The target was transcription regulator TrmB N-terminal domain-containing protein.

Target sequence: MKDYCAVWTRTLKTLYNLTDNDAKVFNTLCNECEATVESIAELLHKDRSVVQKSIKKLMDHGLVVRDSIVCEKGRYYVYRLPSQTKLRKQVLSRLRTFNQEVKNVLDILNRNT

Starting binder sequence: EKDRKKKEKKEKILSKKLKQFEKIRKKMNEIEPELAELVEKLDKNGDDDEEEREFEELLEEAEEIPEVFFMILAFAVNIIESMM

The structures and effects that follow came from a structural model, and stand as plausible predictions that no experiment has checked.

The first mutant, E22A+L42K, was predicted to bind far worse than the starting design. In the binder's first helix, Glu22 had rested against the target's Leu106, and Leu42 against its Arg88. The mutant could not be placed reliably on the target. Lysine may have brought an unwelcome positive charge near Arg88, but the two changes could not be judged separately.

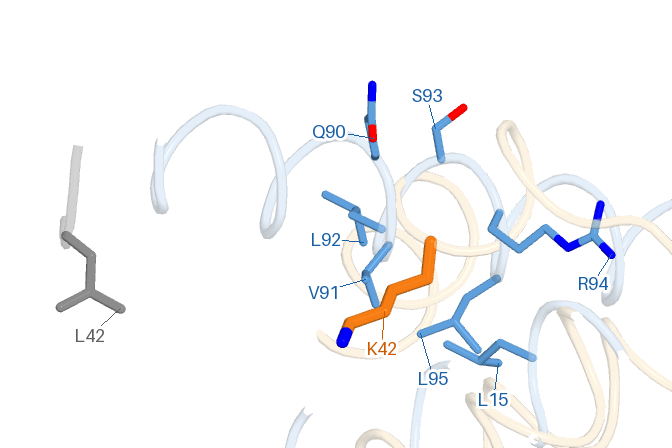
L42K overlaid on the earlier pose, with the old side chain gray, the new one orange and target residues, including Leu15, Val91, Leu92 and Leu95, blue. These views use one predicted model apiece and draw its polar contacts as dashes; a bond that most other predictions lack is treated as absent in the text.

With E32D alone, computed binding fell sharply. Glu32, in the first helix, had lain against the target's Arg96 and formed a salt bridge with it. Aspartate keeps the charge but is one carbon shorter, so reach probably mattered here, although the model gave no dependable pose in which to check this.

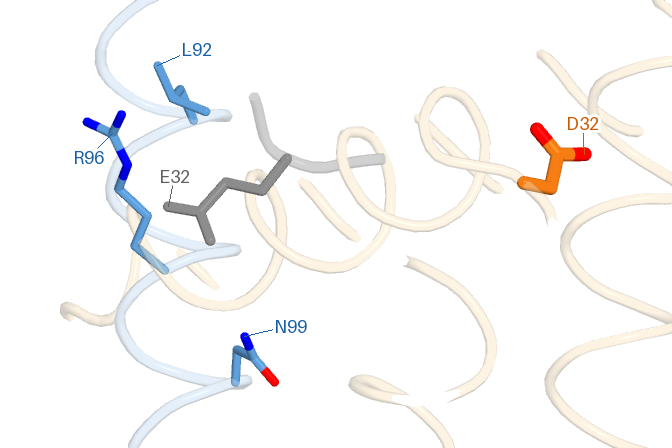
E32D overlaid on the earlier pose, with target Leu92, Arg96 and Asn99.

L73V left predicted binding about the same. Leu73, in the binder's second helix, had touched the target's Val105, whereas the shorter valine made no lasting contact. That hydrophobic pairing apparently contributed little, and the starting design remained the current lead.

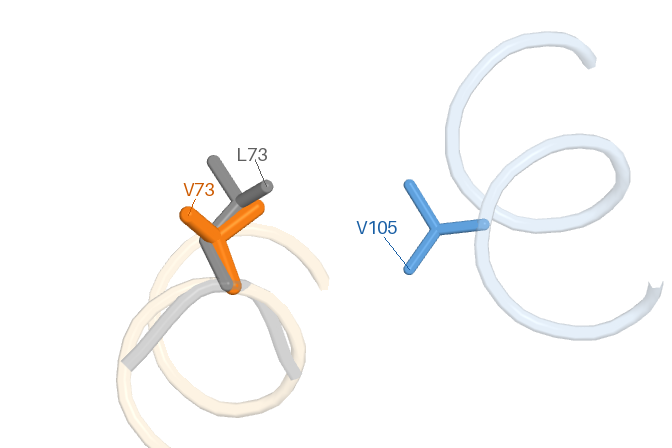
L73V beside target Val105.

F55S+E63Y was disfavored by the calculation. In the second helix, Phe55 had sat against the target's Trp8 and Arg88, while Glu63 only grazed its Arg10, Thr11 and Thr14. The mutant's placement was uncertain. Trading an aromatic ring for a small polar serine could have left a gap beside Trp8, though the bulky new tyrosine could also have interfered.

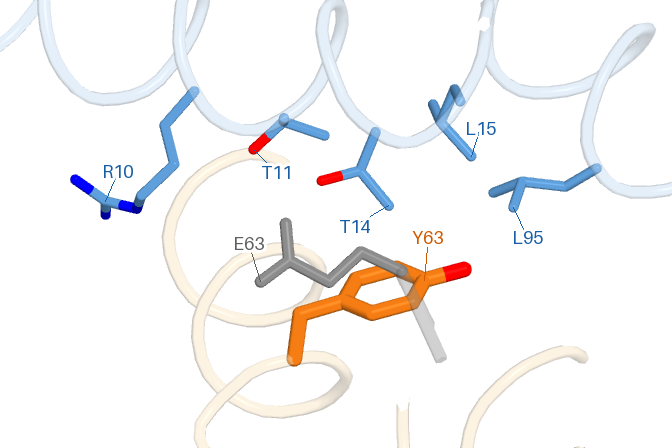
E63Y overlaid on the earlier pose, with target Arg10, Thr11, Thr14 and Leu15.

Predicted binding was much weaker for L14N+L18E. Early in the first helix, the binder's Leu18 had leaned on the target's Leu109, and Leu14 had brushed Leu109 and Thr113. No convincing complex emerged for the mutant. A polar and a charged side chain would both be poor partners for Leu109, which may explain the loss.

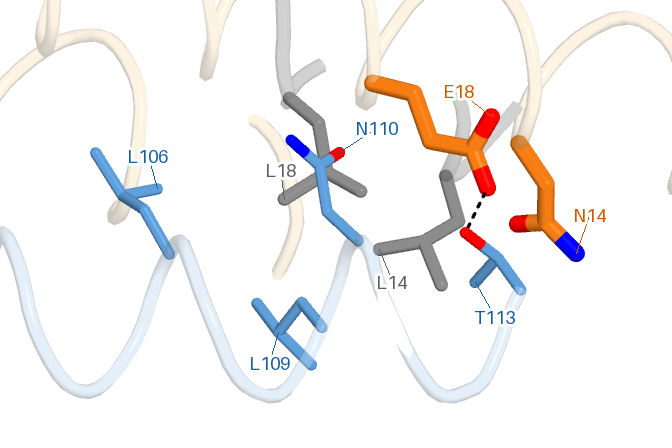
L14N+L18E with target Leu106, Leu109, Asn110 and Thr113.

E56K+E63I made little difference to computed binding. Lysine at binder position 56 gave up glutamate's contact with the target's Val7, while isoleucine at 63 settled against Thr11, which glutamate had hardly reached. The binder's Pro66 also lost touch with the target's Leu15. Gains and losses may have cancelled, and neither change was kept.

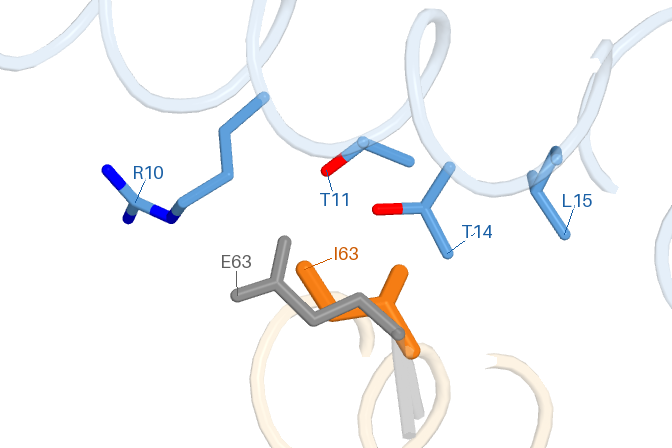
E63I with target Arg10, Thr11, Thr14 and Leu15.

The calculation strongly disfavored A36Y+D43Y+E63A. The binder's Ala36 had fitted against the target's Leu92, and Asp43 had touched Thr85 and paired with Lys89; Glu63 had been only marginally involved. With no trustworthy pose, the cause stayed open. Tyrosine may have been too large for the space at 36, and at 43 it removed the charge needed for the salt bridge.

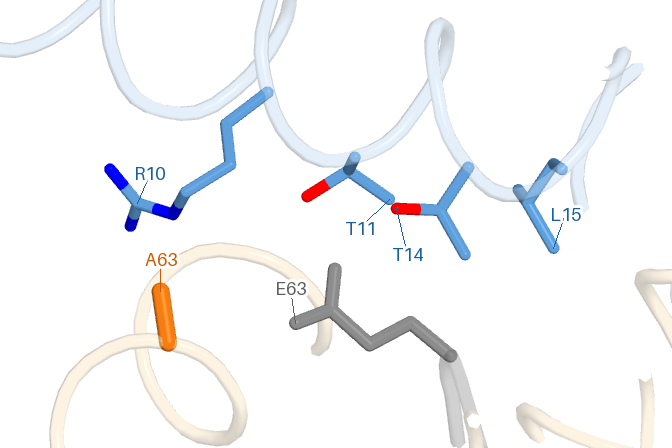
E63A overlaid on the earlier pose, with target Arg10, Thr11, Thr14 and Leu15.

A62L was predicted to bind far more tightly. Alanine at this second-helix position had already touched the target's Leu95, and leucine kept that partner while offering much more hydrophobic surface. The first helix also gained contacts: Met28 with the target's Val102, Glu32 with Leu95, and Leu35 with Leu92. The larger side chain probably filled spare room and helped seat both helices, outweighing a lost salt bridge between binder Glu60 and target Arg10. This mutant became the current lead.

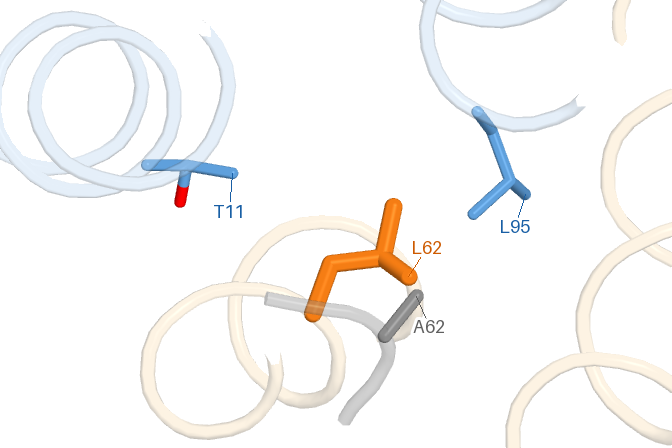
A62L with target Thr11 and Leu95.

For E22Q+F69M+L73S, predicted binding was essentially level with the current lead. Glutamine at 22 skimmed the target's Leu106, as glutamate had. Methionine at 69 kept phenylalanine's contact with Phe98 but not with Val102, and serine at 73 let go of Val105. New hydrogen bonds from the binder's Arg25 and Glu32 to the target's Asn99 may have offset the reduced packing. Position 73 again looked tolerant, and the lead stayed as it was.

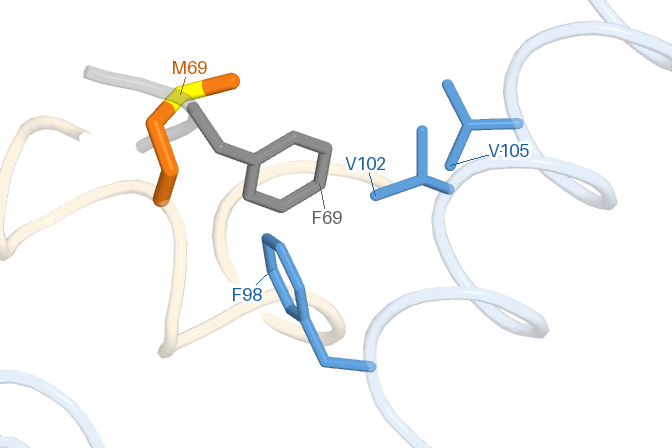
F69M with target Phe98, Val102 and Val105.

E56H+P66I drove computed binding up by a large margin. In the current lead, Glu56 had rested on the target's Tyr4; histidine kept that contact and also packed against and hydrogen-bonded to Trp8. Isoleucine at 66 met the same target residues as proline had, Thr14, Leu15 and Phe98, but plausibly filled this largely hydrophobic patch better and allowed a more regular helix. Elsewhere, binder Glu32 gained a hydrogen bond to target Asn99, while Met28 drew away from Leu95 and Asn99. Neither change was tested alone, so they shared the credit, and both joined A62L in the current lead.

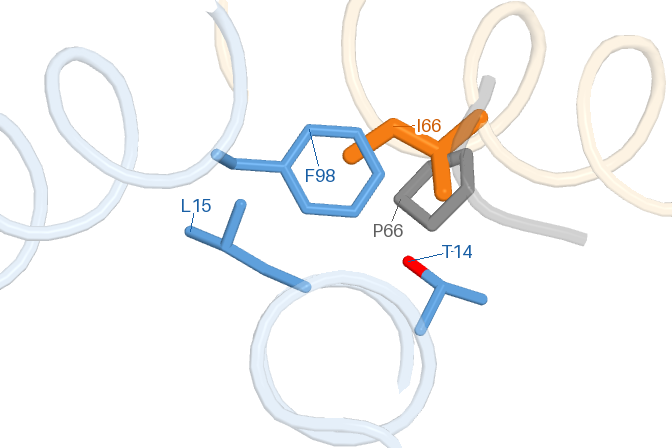
P66I with target Thr14, Leu15 and Phe98.

E32V was predicted to bind more weakly. The binder's Glu32 had been touching the target's Leu95 and Arg96, with a salt bridge to Arg96 and a hydrogen bond to Asn99. Valine retained only the Leu95 contact. Taken with the earlier aspartate mutant, this suggested that the position needed both a negative charge and the length to deliver it.

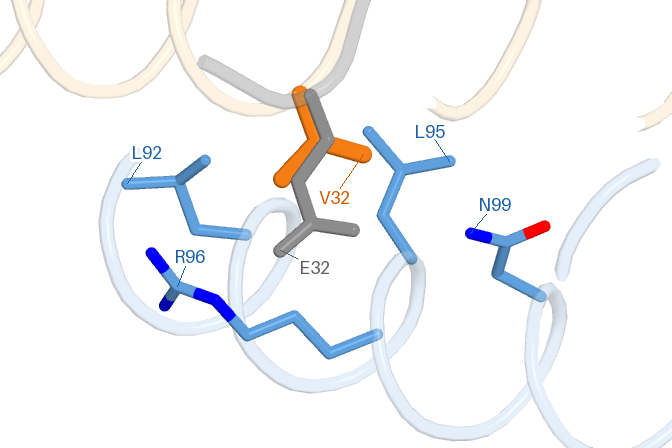
E32V with target Leu92, Leu95, Arg96 and Asn99.

Computed binding held steady with D43E. Like aspartate, glutamate at this first-helix position touched the target's Thr85 and formed a salt bridge with Lys89. Unlike position 32, this site seemed to accept either acid, perhaps because the flexible lysine could adjust. The current lead kept Asp43.

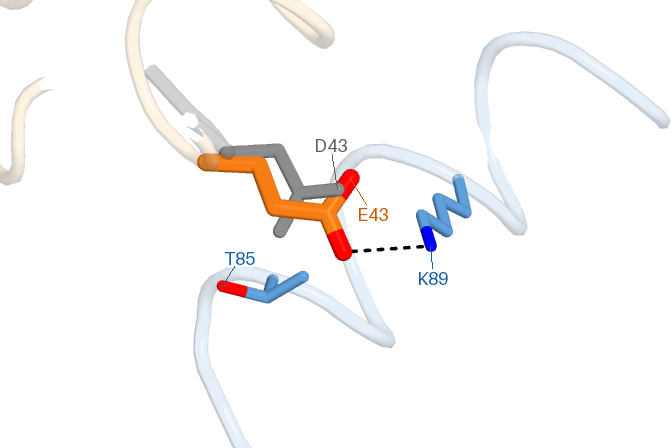
D43E with target Thr85 and Lys89.

Predicted binding was weaker for E60Q+L62T+F70G. Glutamine at 60 stayed at the fringe of the target's Val7, Arg10 and Thr11, much like glutamate. Threonine at 62 still reached Leu95, but with a smaller, more polar side chain, and glycine at 70 lost phenylalanine's contact with Phe98. The binder's Asn29 and Glu32 also lost their hydrogen bonds to the target's Asn99. Shrinking residue 62 was a reasonable suspect given the A62L result, but glycine could equally have loosened the helix.

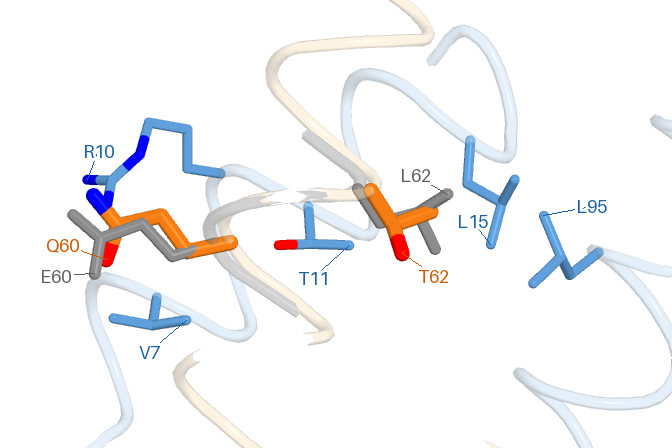
E60Q+L62T with target Val7, Arg10, Thr11, Leu15 and Leu95.

F21L+R25A+M28L, all in the first helix, was predicted to bind better. Leucine at 21 kept phenylalanine's contact with the target's Leu106 but not with Leu109. Arg25 had lain on Val102 and Lys103, whereas alanine only brushed Val102 and Leu106. Leucine at 28 exchanged methionine's packing on Phe98 and Val102 for a backbone hydrogen bond with Asn99. Binder Glu22 gained a hydrogen bond to target Asn110, while Asn29 lost its own to Asn99.

With so much packing lost, the contacts did not readily explain the gain. Removing a positive charge next to the target's Lys103 may have helped, but no change was isolated. All three were carried into the current lead.

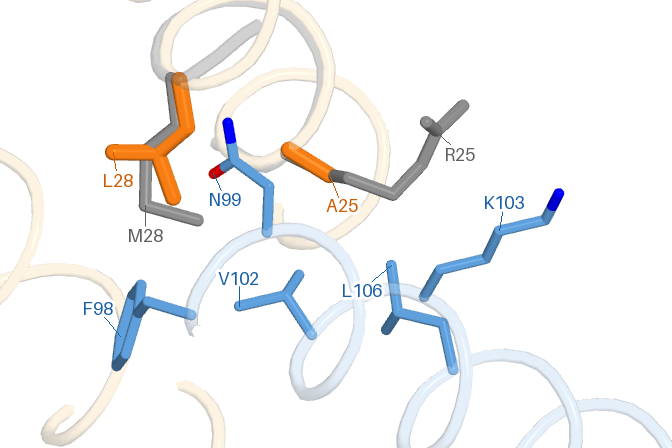
R25A+M28L with target Phe98, Asn99, Val102, Lys103 and Leu106.

The calculation was indifferent to E60T+E64D. Threonine at binder position 60 remained only loosely associated with the target's Val7 and Thr11, and neither acid at 64 made a persistent contact. These second-helix positions seemed too peripheral for such changes to matter, and the pair was not kept.

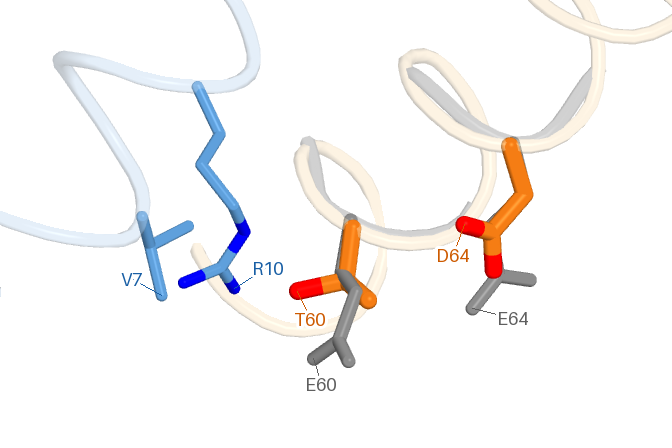
E60T+E64D with target Val7 and Arg10.

F70R+M83L was predicted to bind about as well as the current lead. Binder Phe70 had packed against the target's Phe98. Arginine instead hydrogen-bonded to Thr14, including its backbone, and touched Asn17, but came close to the like-charged Arg94. The new polar contacts may have been balanced by that repulsion and the lost aromatic contact. Neither methionine nor leucine at 83 engaged the target, and the lead was unchanged.

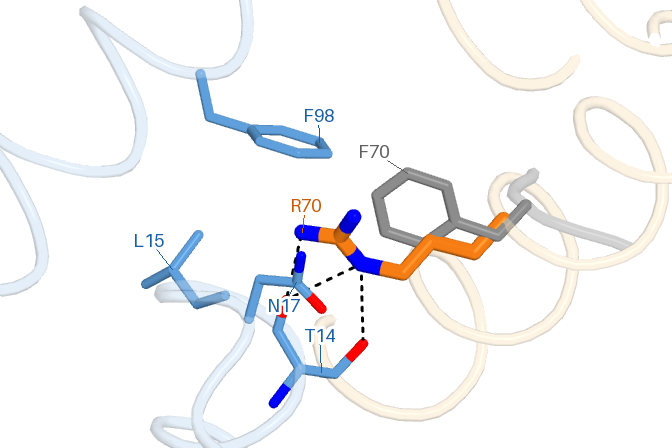
F70R with target Thr14, Leu15, Asn17 and Phe98.

The best design overall therefore carried F21L+R25A+M28L+E56H+A62L+P66I. It was predicted to bind far better than the starting design, with a confidently modelled interface.

Final binder sequence: EKDRKKKEKKEKILSKKLKQLEKIAKKLNEIEPELAELVEKLDKNGDDDEEEREFHELLEELEEIIEVFFMILAFAVNIIESMM

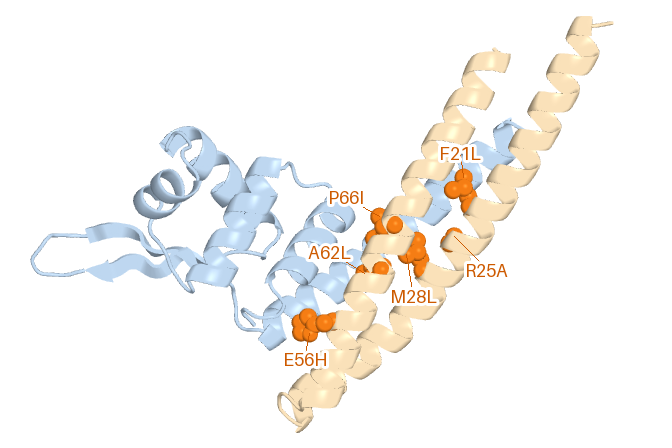
The final complex, with the target pale blue, the binder pale orange and side chains that differ from the start as orange spheres.

For this target, the predictions favored well-filled hydrophobic contacts along the binder's second helix. The clearest case was leucine at 62 against the target's Leu95. Isoleucine at 66, against Leu15 and Phe98, and histidine at 56, against Tyr4 and Trp8, were favored as a pair. So was the first-helix combination of Leu21, Ala25 and Leu28, facing the target's stretch from Asn99 to Leu106.

The calculations also favored acids opposite the target's basic residues: specifically glutamate at 32 for Arg96 and Asn99, and either aspartate or glutamate at 43 for Lys89. On evidence from combined changes only, they supported keeping the binder's Leu18 against Leu109, a small residue at 36 against Leu92, Leu42 against Arg88, and Phe55 against Trp8 and Arg88. Binder positions 60, 64, 73 and 83 tolerated the substitutions seen in mutants with unchanged predicted binding.

What the predictions advised against was shortening or neutralizing Glu32 and, less certainly, putting polar or charged side chains at binder positions 18, 42, 55 and 62, bulky ones at 36, or glycine at 70 within the helix.